# Mutating a nanobody against a GntR-type helix-turn-helix protein

Target, an HTH gntR-type domain-containing protein from Desulfosarcina ovata (possibly a single domain of it): MKLTRNQSNPLGVKEQIKRQIKGLIESGSLKAGAPIPPSRDLALTLGVNRNTTWAAYRELTKEGWLSTTTGSGTYVNQMKTTVTC

Starting nanobody: EVQLVESGGGVVQPGGSLRLSCAASGSTSNVLLMAWYRQAPGKQRELVALILVFDFIRSADSVKGRFTISRVNAKDTVYLQMNSLRPEDTALYYCYMKQFRGPDLIPYWGQGTLVTVSS

The site combined helical target residues, including Gln16, Arg19, Gln20, Leu24, Leu42 and Thr45, with loop residues Leu30, Pro35 and Pro37. All three of the binder's complementarity-determining regions (CDRs) reached it. Numbering is sequential along each chain.

Nothing was tested experimentally: all structures and binding effects are model predictions. Each step mutated the current lead, initially the starting nanobody, and was compared with it.

## Step 1: L52I+R58L

In CDR2, Leu52 rested against target Gln20, while Arg58 had no stable contact. The pair was expected to reduce affinity and was dropped. No reliable pose emerged, leaving the responsible mutation unknown.

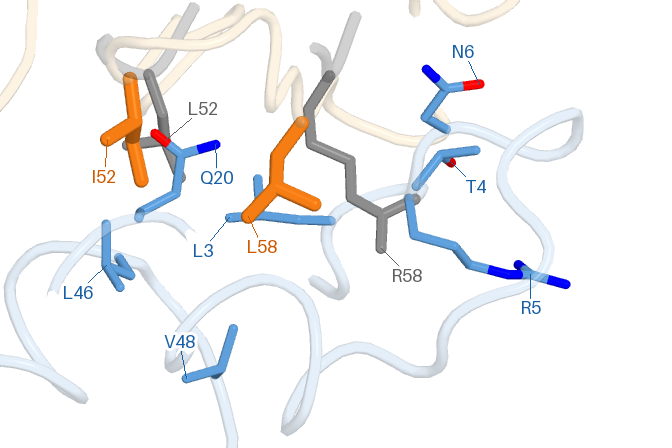
L52I+R58L near target Gln20, Leu46 and Val48, with old side chains gray, new ones orange and target residues blue. Only one of the repeated predictions is pictured each time, with dashes for its possible hydrogen bonds; a bond that most other predictions lack is treated as absent in the text.

## Step 2: P103F

Pro103 in CDR3 lay against target Pro35. With phenylalanine there, predicted affinity decreased, so proline stayed. The variant could not be placed confidently; proline's rigidity may help shape this loop.

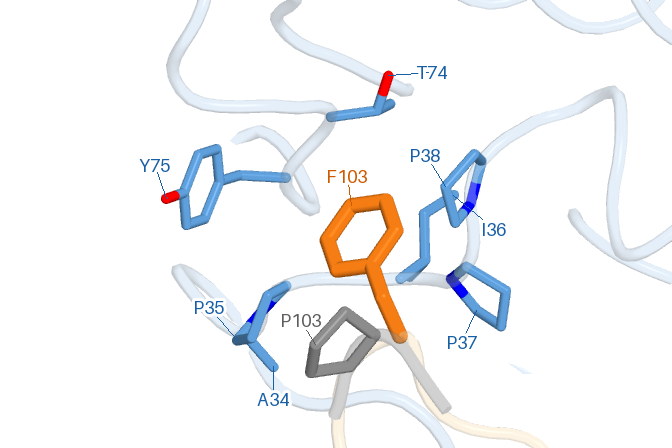
P103F overlaid on the earlier pose, near target Pro35, Ile36 and Pro37.

## Step 3: L50F+L105Y

Leu50 in CDR2 had no steady partner, and Leu105 in CDR3 touched target Pro37 and Asp41. This variant was predicted to bind more weakly and was set aside. Its pose was uncertain, though either aromatic ring might have crowded its surroundings.

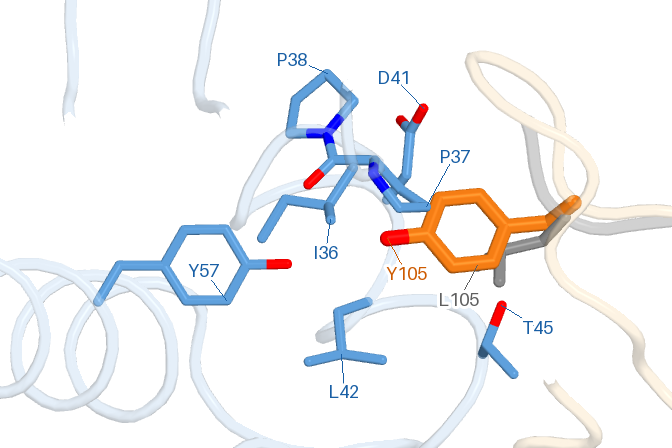
L105Y overlaid on the earlier pose, near target Pro37, Asp41 and Leu42.

## Step 4: G102S

Gly102 in CDR3 grazed target Pro35, Ile36 and Pro37. Serine was expected to reduce affinity and was not kept. No dependable pose resulted, perhaps because the loop needs glycine's small size or backbone freedom.

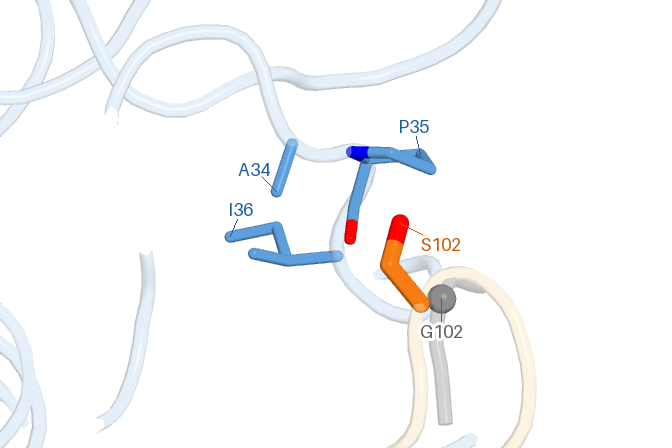
G102S overlaid on the earlier pose, beside target Ala34, Pro35 and Ile36.

## Step 5: V53S+F54L+R101S+D104T

Val53 and Phe54 in CDR2 formed backbone hydrogen bonds with target Gln20, and Phe54 also covered Gln20 and Gly23. In CDR3, Arg101 lacked a stable contact and Asp104 brushed target Pro37. Predicted affinity was essentially unchanged, and the current lead stood.

Both backbone bonds disappeared, as did binder Leu32's contact with target Leu42. Binder Leu33 gained packing and Lys98 a hydrogen bond, both with target Thr45, possibly offsetting the losses.

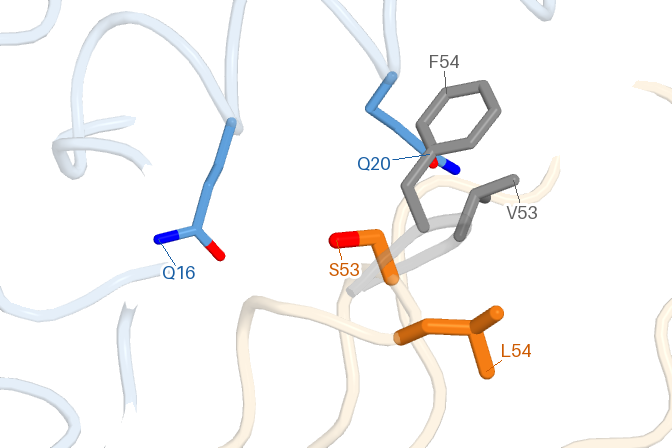
V53S and F54L near target Gln16 and Gln20, with the old binder overlaid on the new pose.

## Step 6: V53N

Val53's contact was its backbone hydrogen bond to target Gln20. Asparagine was expected to enhance affinity, and this variant became the current lead.

Asn53 kept the bond and also packed against Gln20. Binder Val31 and Phe56 gained backbone bonds to target Gln20 and Gln16, respectively, although binder Leu32 left target Leu42. A small amide plausibly suited this glutamine-lined helix face better than valine.

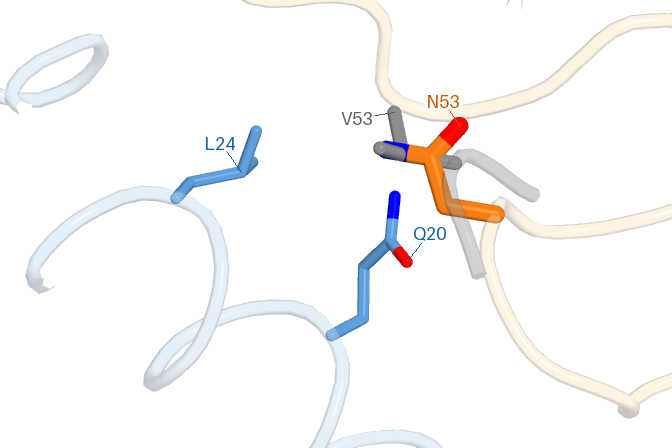
V53N beside target Gln20 and Leu24.

## Step 7: L50E+D55S+I57Q+G102L

Asp55 in CDR2 formed a salt bridge with target Arg19. The others made only glancing contacts: Leu50 with target Thr45 and Leu46, Ile57 with Gln16, and Gly102 with Pro35 through Pro37. Predicted affinity decreased sharply, and all four mutations were discarded. There was no trustworthy pose, but step 4 made replacing Gly102 one suspect.

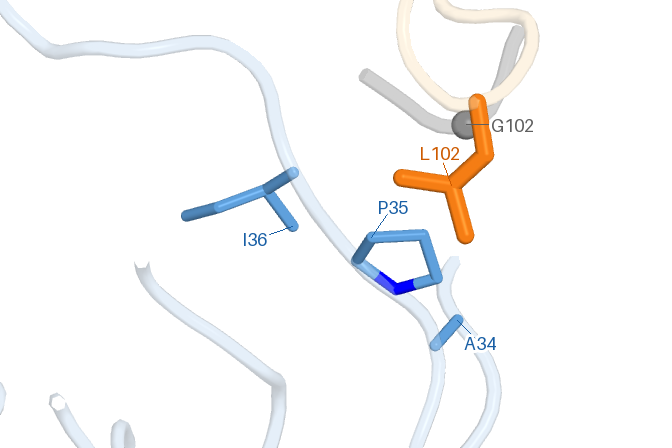
G102L overlaid on the earlier pose, beside target Ala34, Pro35 and Ile36.

## Step 8: S29D+N30S+F54L+F56W

In CDR1, Ser29 skimmed the target's own Ser29, while Asn30 packed against it and hydrogen-bonded to its backbone. Phe54 covered target Arg19, Gln20 and Gly23; Phe56 touched Val13 and Gln16, with a backbone bond to the latter. The variant was predicted to bind more tightly and was carried forward.

Trp56 extended to target Val48, and Asp29 made a backbone bond to target Ser29. Ser30 barely reached the target and Leu54 had no steady contact. Binder Leu32 and Asn53 lost their bonds to target Gln20, but Leu32 regained Leu42 and Asn53 bonded to Gln16's backbone. The larger indole may have helped by spanning two valines, though its contribution was not isolated.

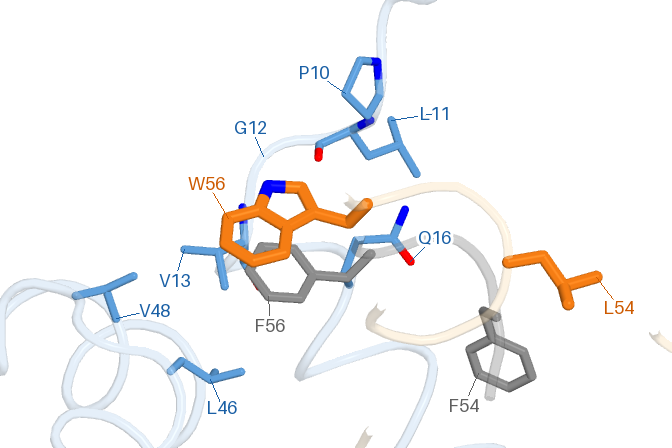
F54L and F56W near target Val13, Gln16 and Val48.

## Step 9: K98Y+F100T

In CDR3, Lys98 packed against and hydrogen-bonded to target Thr45, while Phe100 sat among Leu24, Leu30, Pro37 and Leu42. The pair was expected to reduce affinity greatly and was rejected. Without a credible pose the cause was uncertain, but threonine would probably underfill that hydrophobic patch.

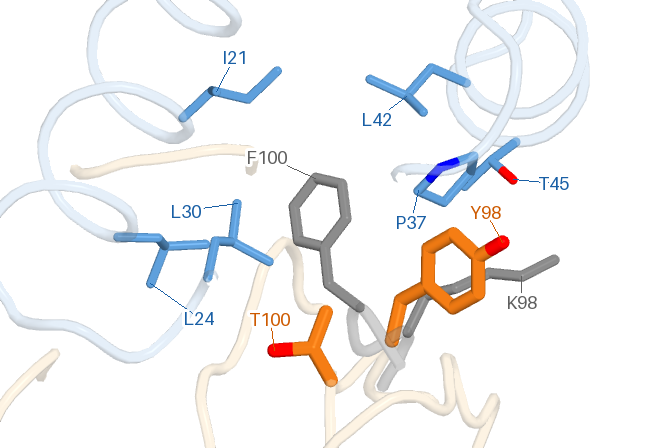
K98Y+F100T overlaid on the earlier pose, near target Leu24, Pro37, Leu42 and Thr45.

## Step 10: W56K+F100Y+G102R+P103Y

Trp56 contacted target Val13, Gln16 and Val48, and Phe100 occupied the hydrophobic patch. Gly102 and Pro103 bordered the target's Pro35 loop. The variant was predicted to bind far more weakly and went no further. It had no convincing pose; adding charges and hydroxyls beside nonpolar surfaces may have been costly.

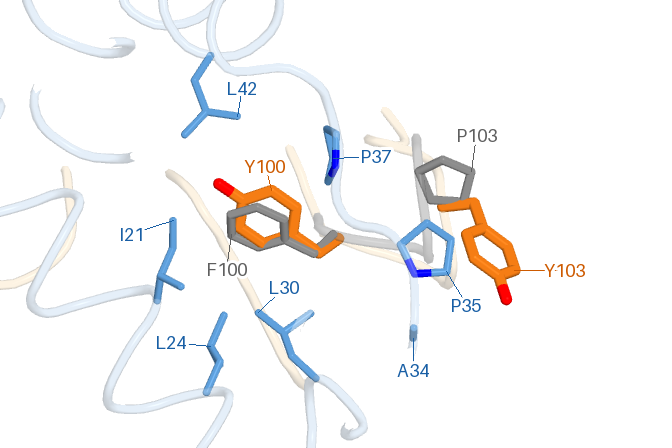
F100Y and P103Y overlaid on the earlier pose, near target Leu24, Leu30, Pro35 and Pro37.

## Step 11: L52T

Leu52 now packed against target Gln16 and Ile17. Predicted affinity decreased steeply with threonine, so leucine remained. The complex could not be modelled confidently. Threonine, like isoleucine in step 1, branches next to the backbone, suggesting that leucine's shape mattered.

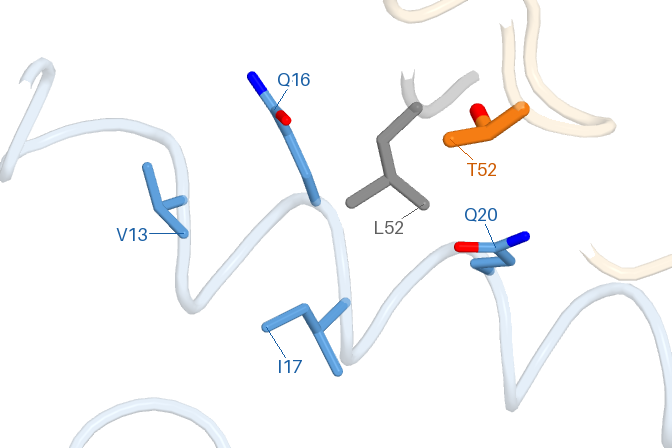
L52T near target Val13, Gln16, Ile17 and Gln20.

## Step 12: D29S+L33A

In CDR1, Asp29 had a backbone bond to target Ser29, and Leu33 leaned on target Thr45 and Leu46. Predicted affinity increased, making this the current lead.

The restored serine kept the backbone bond, while Ala33 only brushed Leu46. Binder Leu32 regained target Gln20 and Thr45, and binder Leu52 reached Leu46. Trimming position 33 may have let these leucines settle closer, although the reversion could also have contributed.

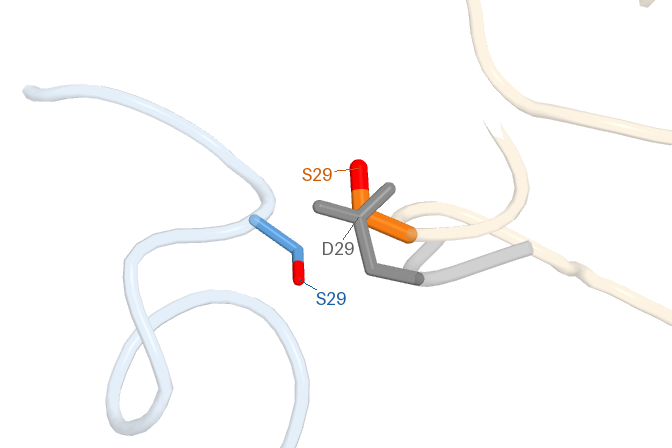
Binder D29S beside target Ser29.

## Step 13: R58Y

Arg58 now hydrogen-bonded to the backbone of target Leu46 and Gly47 and packed against Gly47. Tyrosine was expected to reduce affinity substantially and was dropped. No reliable pose was found. Arginine's several hydrogen-bond donors suit exposed carbonyls at a helix end, an arrangement tyrosine probably could not reproduce.

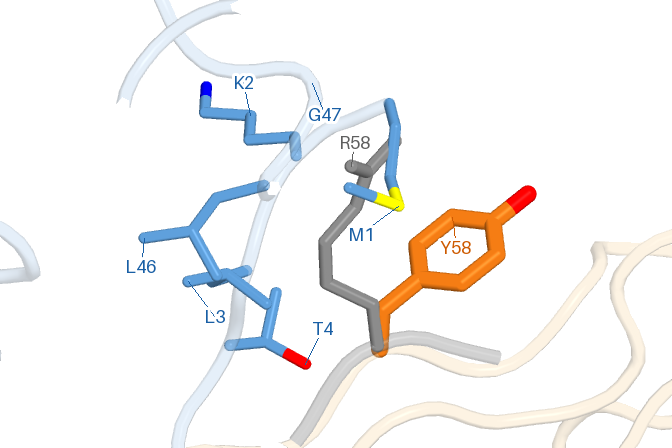
R58Y near target Leu46, Gly47 and the N-terminal residues.

## Step 14: S30L+L50S

Binder Ser30 lightly touched target Leu24 and Ser29, as Leu50 did Thr45 and Leu46. The pair was predicted to bind much more weakly and was not adopted. Its pose was unresolved, and such slight contacts did not explain the loss.

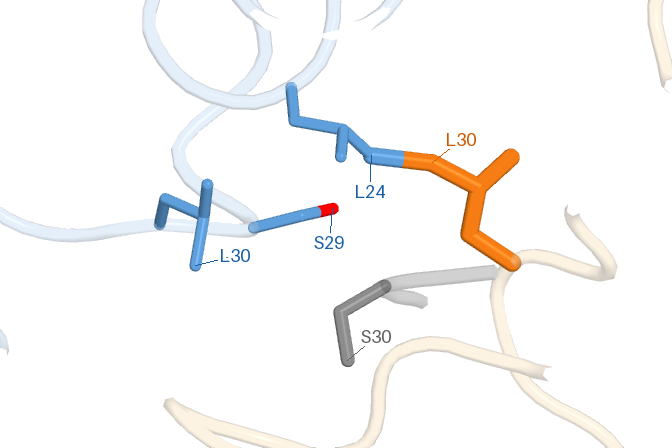
Binder S30L near target Leu24, Ser29 and Leu30.

## Step 15: D55G

Asp55 still held its salt bridge with target Arg19. With glycine, predicted affinity increased, and the mutation was kept.

Gly55 formed a backbone bond to target Gln16. Binder Leu54 packed against target Gln16 and Arg19, and Leu50 against Leu46, while binder Leu52 lost Gln16 and Ile17 and Trp56 lost its Gln16 packing. Glycine's flexibility probably let CDR2 reseat itself, outweighing the salt bridge.

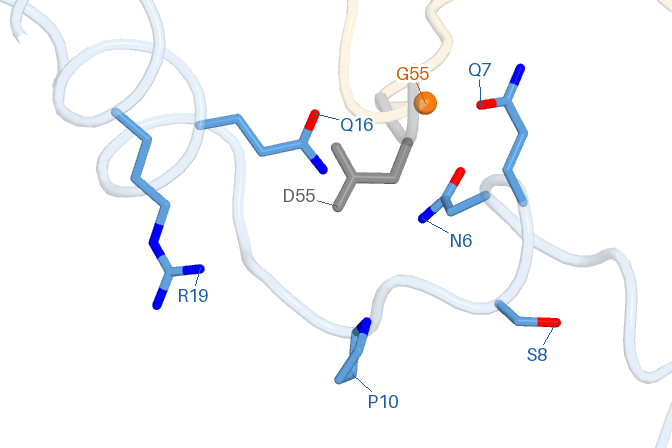
D55G near target Gln16 and Arg19.

## Step 16: L32Y+K98S

Leu32 had a backbone bond to target Gln20 and packed against Leu42, Thr45 and Leu46; Lys98 bonded to and rested on Thr45. A large decrease in affinity was predicted, and the current lead was retained.

The pose shifted. Tyr32 touched target Gln20, Leu24, Leu42 and Leu46 but lacked the backbone bond, and Ser98 scarcely reached Thr45. Binder Val31, Leu52 and Leu54 also lost contacts. Tyrosine's bulk, serine's short reach, or both may have been responsible.

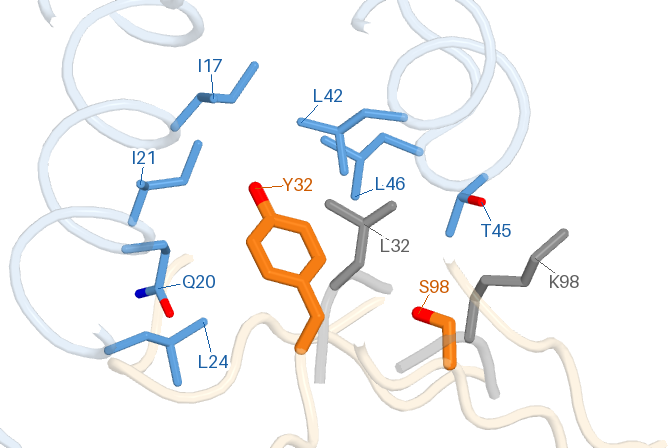
L32Y+K98S near target Gln20, Leu24, Leu42, Thr45 and Leu46.

## The final design

The best design came from step 15 and differed from the start by N30S+L33A+V53N+F54L+D55G+F56W. It was predicted to bind far more tightly, with a confidently modelled interface.

Final nanobody: EVQLVESGGGVVQPGGSLRLSCAASGSTSSVLAMAWYRQAPGKQRELVALILNLGWIRSADSVKGRFTISRVNAKDTVYLQMNSLRPEDTALYYCYMKQFRGPDLIPYWGQGTLVTVSS

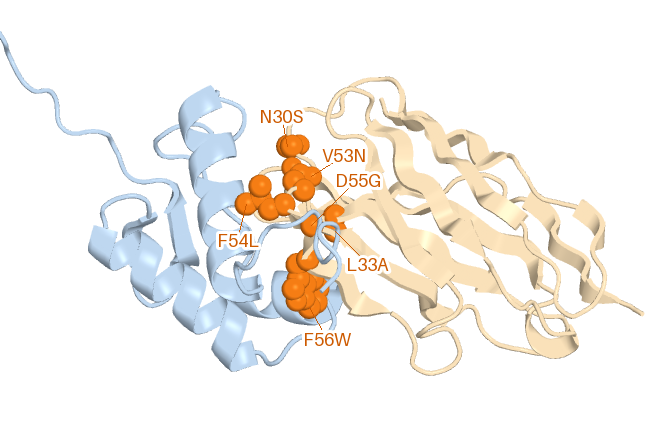
The final complex, with the target pale blue, the binder pale orange and side chains differing from the start as orange spheres.

## What this target wants from a binder

The predictions favored nonpolar packing combined with backbone hydrogen bonds. Binder Phe100 filled the patch formed by target Ile21, Leu24, Leu30, Ile36, Pro37 and Leu42, flanked by binder Pro103 and Leu105. Binder leucines 32, 50 and 52 gathered around target Leu46, and the large aromatic Trp56 spanned target Val13 and Val48.

On the polar side, target Gln20 bonded to the binder backbone at 31 and 32, and Gln16 at 55 and 56. Long hydrogen-bond donors were favored at binder 98 and 58, facing target Thr45 and Gly47. Single mutations supported asparagine at 53 and glycine at 55, making the Arg19 salt bridge dispensable.

The predictions argued against replacing binder Leu52, Arg58, Gly102 or Pro103, each of which cost predicted affinity when changed alone. Changes at 32, 50, 98, 100 and 105 also fared poorly, but only in combinations, so the case for preserving each was less certain.